# A minibinder against a Streptomycetaceae acyl carrier protein

The target is an acyl carrier protein from Streptomycetaceae.

Target sequence: MTTSAPESTAQVVSSEEIRDMLLNLVASYLEQPVTDIRSDVKLLDYGLDSIFALTLCGDVEDEYGIEVKSTLAWDYPTIDAITGFLHEALSERV

Starting binder: SEEEKEEEEEERRKIKKILFRYARALLTLRRFVKRTGDEELEERADVLEERIDNLFARLENGDDIEVIERRFERIEEFFDAIVERVMELLA

Predicted structure:
């Protein structure tokens, strides 16, 4: 009876972890170094399109096990805004 | 010409890269389509997936670049139409 330490609560993902995940997703999509991506710039100003916006939704859902609206990147147009939304949403589940 | 051949190869690589992004985005789009409950829209998503797969095959076969570009434009239009309908239904 070994390995199932009770996970009585999932650890809340920190805002910094969420931001880093999003920075890496955007950098990967743009094929640019993550150091070139700013978290306070609108994603549309990087020329990101509806394909990325939908892909982002799926990646967020897969990473954190939640459902998000297809309009996520329009409702929260910067990495900082999405980070804040996700941090609050993930803090409320449990 | 060598320049023309190089331009065509670059365009094929660009189309293939964007097509992979459409294929990935389609996985997410299907989740939203399912949330609409609209069976006809699910069938449209199935057709779109088949067209994407067919275009990958055309790229592998080295089909003419003008055929590739035309098919790709139709995929873009088809994808956008499904997205529009999803947003209308979920609004």
């Amino acid at each position: 009876m070994t390995t199932s330490a009770p996970e009585s609560t999932a650890q809340v993902v920190s805002s910094e972890e969420i931001r880093d995940m999003l920075l890496n997703l955007v950098a990967s999509y743009l094929e640019q170094p993550v150091t070139d991506i700013r978290s306070d710039v609108k994603l549309l100003d990087y020329g990101l399109d509806s394909i990325f916006a939908l892909t982002l939704c799926g990646d967020v859902e897969d990473e954190y096990g939640i459902e998000v609206k297809s309009t996520l990147a329009w409702d929260y147009p910067t990495i900082d805004a999405i980070t804040g939304f996700l941090h609050e949403a993930l803090s409320e589940r449990v | 010409s060598e320049e023309e051949k190089e331009e065509e190869e670059e365009e094929r690589r660009k189309i293939k890269k964007i097509l992979f992004r459409y294929a990935r985005a389609l996985l997410t789009l299907r989740r939203f389509v399912k949330r609409t409950g609209d069976e006809e829209l699910e069938e449209r998503a199935d057709v779109l997936e088949e067209r994407i797969d067919n275009l990958f095959a055309r790229l592998e076969n080295g089909d003419d670049i003008e055929v590739i570009e035309r098919r790709f434009e139709r995929i873009e239009e088809f994808f956008d139409a499904i997205v529009e309908r999803v947003m209308e239904l979920l609004a």

All structures and changes in binding described here come from computation, not experiment.

## Helix 1 and the end of helix 3

The first step is K14R+F32L, both in binder helix 1. K14 has no stable partner, while F32 rests against target L54, C57, K69 and S70. The variant ranks far lower, so the starting sequence remains the working design. No reliable bound arrangement emerges. Losing the broad aromatic ring is the likelier cause, though this step cannot separate the edits.

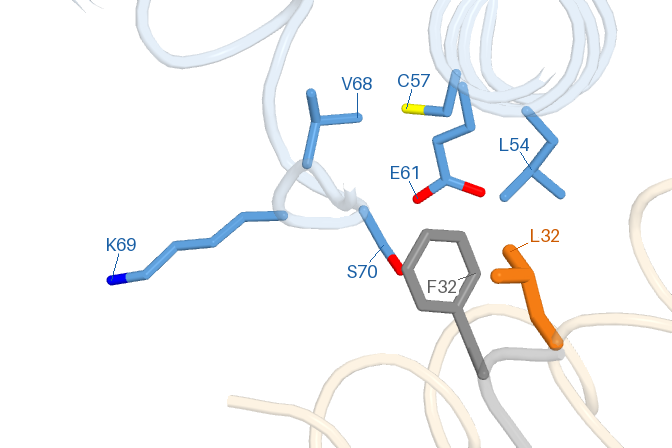
Binder edit F32L beside target L54, C57, E61, V68, K69 and S70, with the old side chain gray, the new one orange and target residues blue. Here and below, any dashes link polar atoms that lie close in one sampled model; a bond that most other predictions lack is treated as absent in the text.

In binder helix 3, M87F replaces a methionine that touches target W74. Computed binding is essentially unchanged, and methionine stays. The phenylalanine reaches target S70 and T71 as well as W74, so touching more residues does not by itself improve a design.

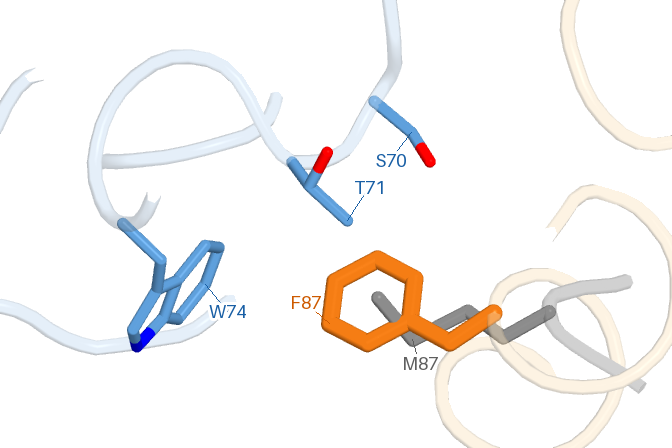
Binder edit M87F with target S70, T71 and W74.

R21V+F32A changes two helix 1 residues. Binder R21 lies against target Y29 and hydrogen-bonds to its backbone, and F32 covers the patch around target L54 and C57. This is expected to be a much weaker binder and is dropped. The complex cannot be modelled with confidence. Both edits remove considerable side-chain surface, and either could be responsible.

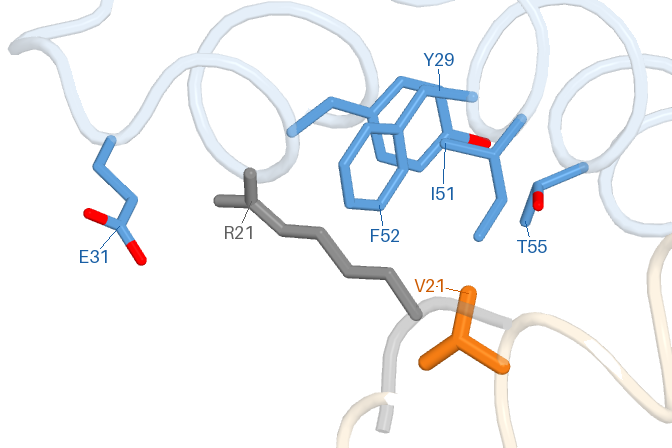
Binder edit R21V with target Y29, E31, I51, F52 and T55.

A25L enlarges a helix 1 alanine that sits against target I51. The modelled interface deteriorates, and alanine is retained. The leucine meets target T55 instead, while binder R21 loses its hydrogen bond to Y29, T28 leaves target G58, and F32 leaves target K69. Such scattered losses suggest that the extra bulk shifts the helix on the target.

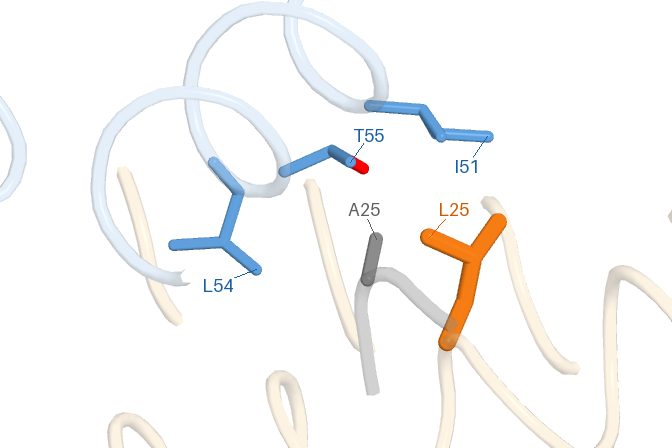
Binder edit A25L with target I51, L54 and T55.

Next door, R24S shortens a binder arginine that leans on target T55 and forms a salt bridge with D59. Computed binding goes down, so the edit is discarded. Serine makes no lasting contact, probably because it cannot reach D59 and has no charge to attract it. Binder F32 also loses touch with target K69.

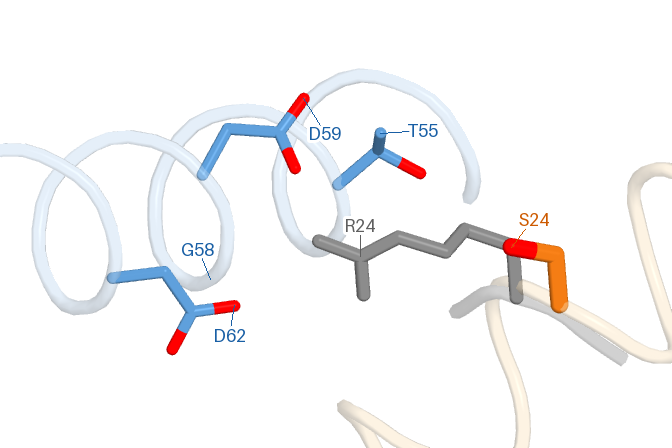
Binder edit R24S with target T55, G58, D59 and D62.

## Helix 3 and the target-facing side of helix 1

R71I+E76K alters two residues in binder helix 3, neither in steady contact with the target. The pair ranks higher and becomes the working design. The new residues make no stable contact either, but binder F79 now meets target I51. A subtle repositioning of helix 3 is possible, although the contacts do not establish the cause or which edit matters.

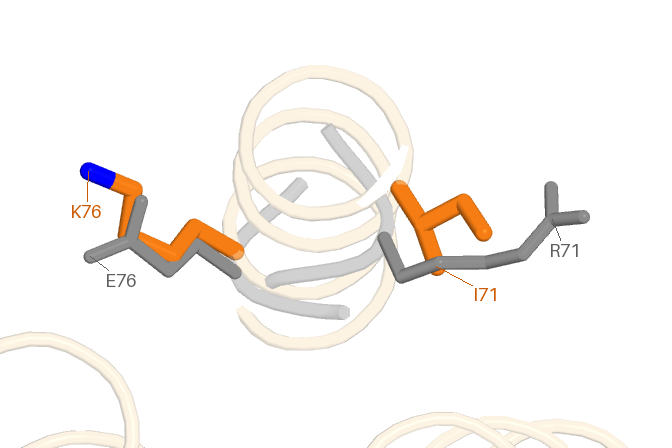
Binder edits R71I+E76K, with no target residue near enough to draw.

F32L now comes alone, replacing the binder ring that lies over target L54 and C57. The edit is expected to hurt badly and is rejected. Once more there is no dependable pose, this time without K14R to share the blame. Leucine is still hydrophobic, so the patch seems to need the size or flat face of phenylalanine.

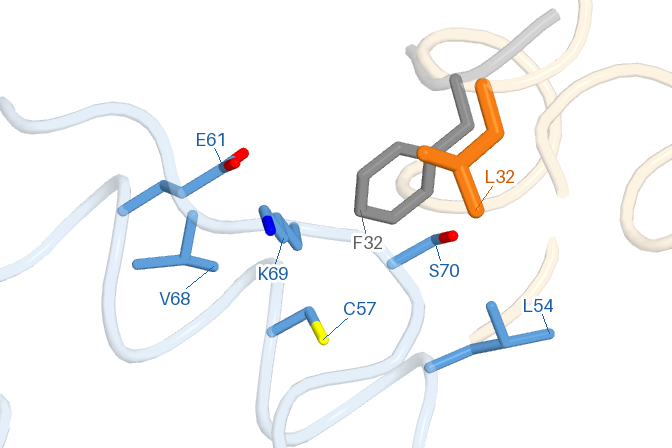
Binder edit F32L with target L54, C57, E61, V68, K69 and S70.

R24V puts a small branched residue in place of the binder arginine that contacts target T55 and D59. It ranks below the working design, and arginine stays. Valine finds no regular partner, and a new hydrogen bond from binder D80 to target S50 apparently does not compensate. With both a polar and a nonpolar replacement falling short, arginine's reach and charge look important.

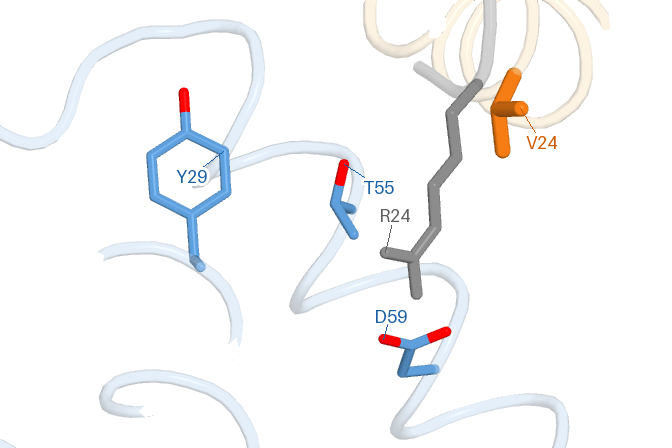
Binder edit R24V with target Y29, T55 and D59.

Farther along helix 1 comes R31S+R35K. Binder R31 forms salt bridges with target E61 and D62, while R35 pairs with E61, touches E67 and hydrogen-bonds to the backbone of V68. Computed binding drops sharply, and neither edit is kept. Serine has no steady contact, lysine pairs only with E67, and binder R24 comes off target T55. The likely cost is the broken network around E61 and D62, though each edit's share is unclear.

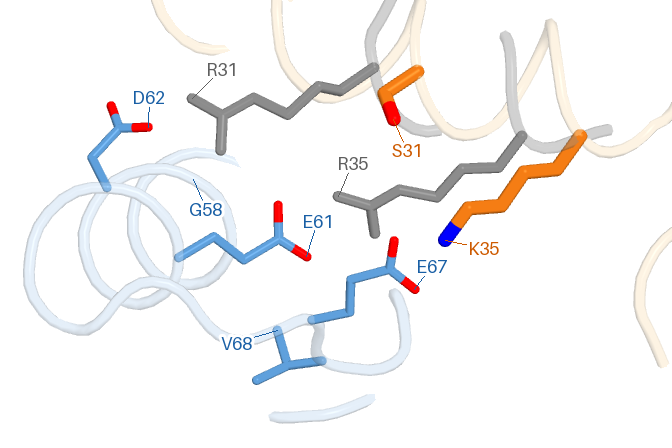
Binder edits R31S+R35K with target G58, E61, D62, E67 and V68.

R31E reverses the charge of the binder residue paired with target E61 and D62. The result is expected to be a far weaker binder and is set aside. The glutamate holds no stable contact. It gives up the salt bridges and is probably repelled by these acidic residues, and here the effect belongs to position 31 alone.

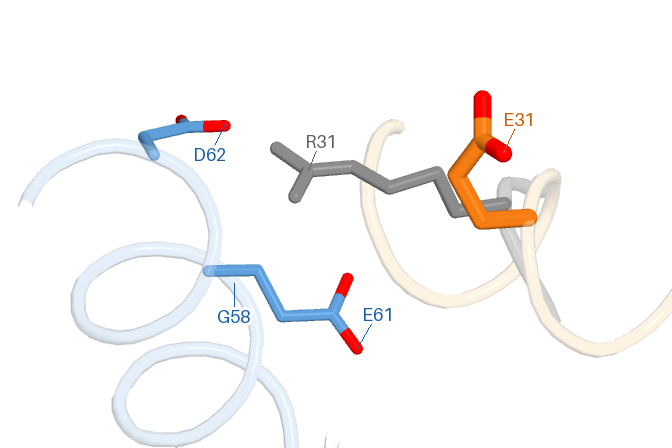
Binder edit R31E with target G58, E61 and D62.

## Around target I51 and F52

D80L replaces an aspartate in binder helix 3 that only grazes target S50. The modelled interface improves, and the edit joins R71I+E76K in the working design. Leucine settles against target I51, plausibly covering a hydrophobic surface that suits a carboxylate poorly. Elsewhere, binder R21 gains a hydrogen bond to the backbone of target S28, Y22 reaches target F52, and V83 reaches target S50. Binder R24, A25 and F32 lose their contacts with target T55, I51 and K69, respectively, so the effect may extend beyond the leucine itself.

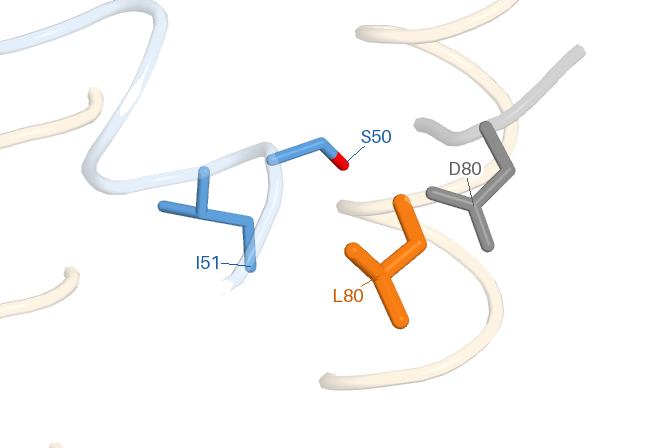
Binder edit D80L with target S50 and I51.

F79L trims the neighbouring binder residue, whose ring also lies on target I51. This variant ranks much lower, and phenylalanine is retained. Leucine still touches I51, so the contacts do not explain the drop. The ring may fill the space better or brace the binder's own helices.

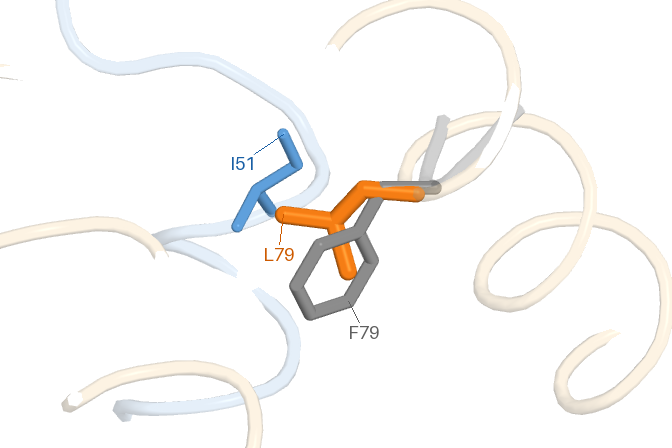
Binder edit F79L with target I51.

Back in helix 1, R21F replaces an arginine that by now touches target Y29, E31 and F52, forms a salt bridge with that glutamate and hydrogen-bonds to the S28 backbone. Computed binding goes up, and the working design takes the edit. Phenylalanine lies against target Y29, F52 and T55, while binder Y22 lets go of F52. Burying a ring among aromatic neighbours probably outweighs the lost polar interactions, which have to compete with water.

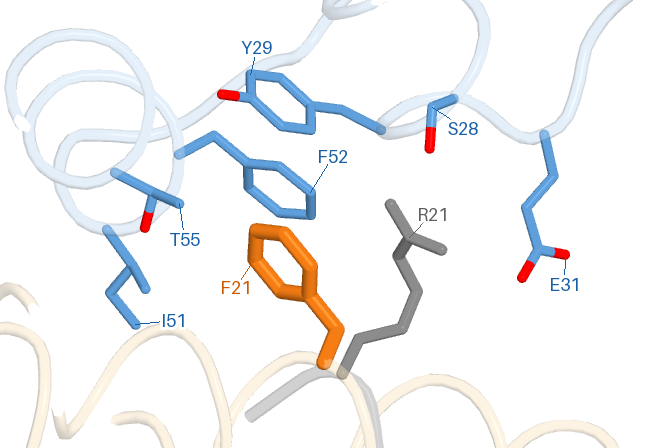
Binder edit R21F with target S28, Y29, E31, I51, F52 and T55.

## Target D59, the I51 patch and the periphery

R24V is tried in this new background, where binder R24 contacts the target only through its salt bridge to D59. The modelled interface deteriorates severely, so arginine remains. Valine again makes no persistent contact. Since the contact with target T55 is already gone, this points more directly to the charge pair as arginine's contribution.

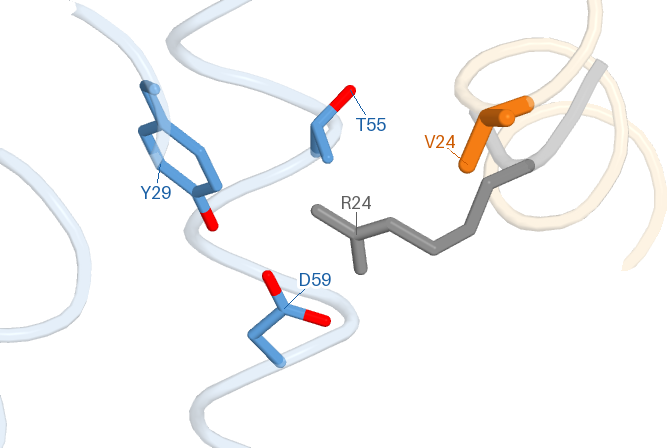
Binder edit R24V with target Y29, T55 and D59.

L80F enlarges the binder leucine that now sits against target D49 and I51. The edit is expected to hurt and is not adopted. Phenylalanine keeps the same partners, but binder V83 loses its contact with I51. The ring may crowd that neighbour, suggesting that position 80 needs a good fit as well as hydrophobicity.

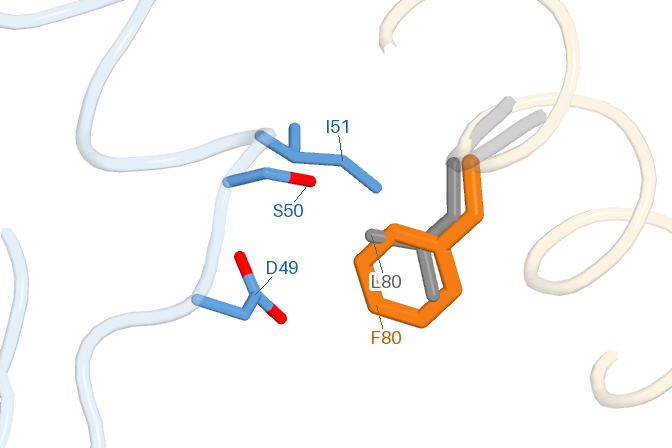
Binder edit L80F with target D49, S50 and I51.

F79L+E84M changes two helix 3 residues: F79 rests on target I51, and E84 just brushes target S50. Computed binding falls steeply, leaving the working design as it is. Leucine still meets I51, methionine remains marginal at S50, and binder L80 loses target D49. F79L was very costly alone and could account for this; E84M evidently does not rescue it.

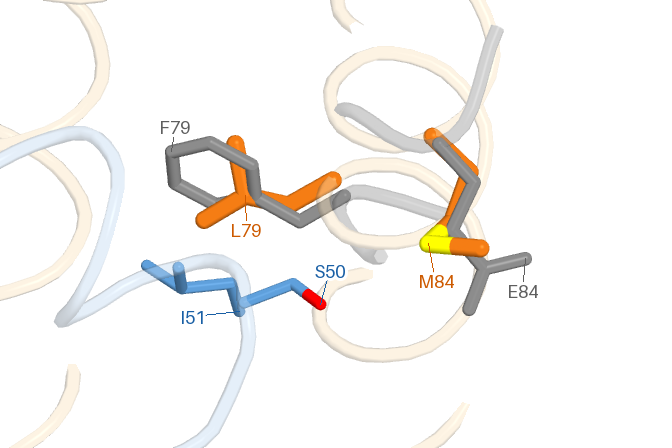
Binder edits F79L+E84M with target S50 and I51.

K14R exchanges one positive residue for another at a helix 1 position with no stable target contact. The variant ranks about level with the working design, and lysine stays. Arginine finds no partner either, consistent with F32L having caused the loss in the first step.

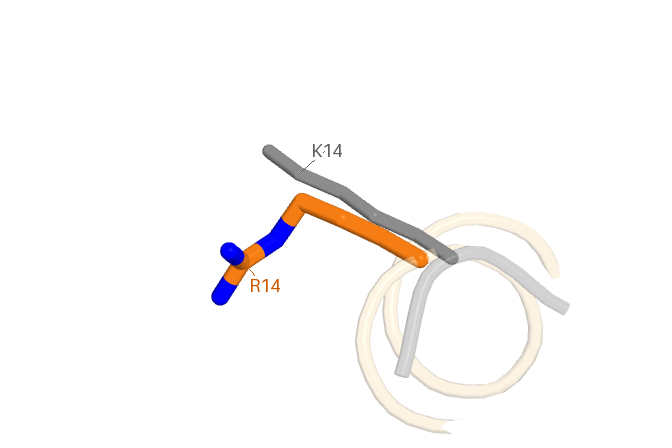
Binder edit K14R, with no target residue near enough to draw.

## The whole interface

The best design carries R21F+R71I+E76K+D80L. Its interface is modelled with confidence, and it is expected to be a much stronger binder than the starting sequence.

Final binder: SEEEKEEEEEERRKIKKILFFYARALLTLRRFVKRTGDEELEERADVLEERIDNLFARLENGDDIEVIERIFERIKEFFLAIVERVMELLA

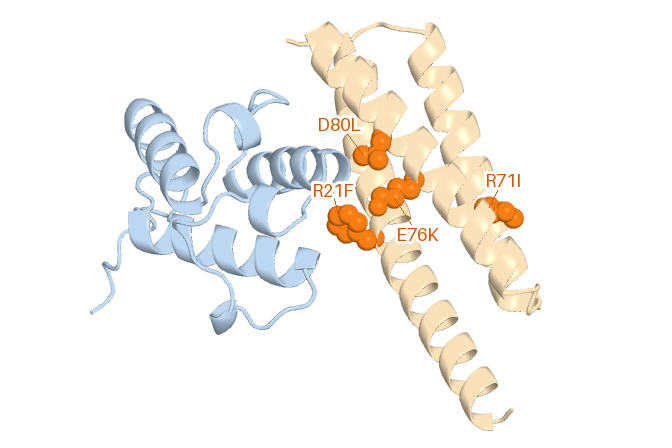
The final complex, with the target pale blue, the binder pale orange and side chains that differ from the start as orange spheres.

The predictions favor a closely fitted hydrophobic centre. In binder helix 1, that means phenylalanine at 21 against target Y29, F52 and T55, and phenylalanine at 32 against target L54, C57 and S70, with a small alanine at 25 between them. In helix 3, they favor phenylalanine at 79 and leucine at 80, both on target I51. Binder Y22, T28 and V83 complete this surface but were never varied, and position 87 accepts methionine or phenylalanine beside target W74. Binder I71 and K76 are favored as a pair, apparently indirectly.

Along the target's acidic stretch, the predictions favor arginines: binder R24 for target D59, R31 for E61 and D62, and R35 for E61 and E67, although R35 was never edited alone. They argue against swapping R24 for a short neutral residue, placing a negative charge at binder position 31, reducing F32 or F79 to leucine, and adding bulk at A25 or L80.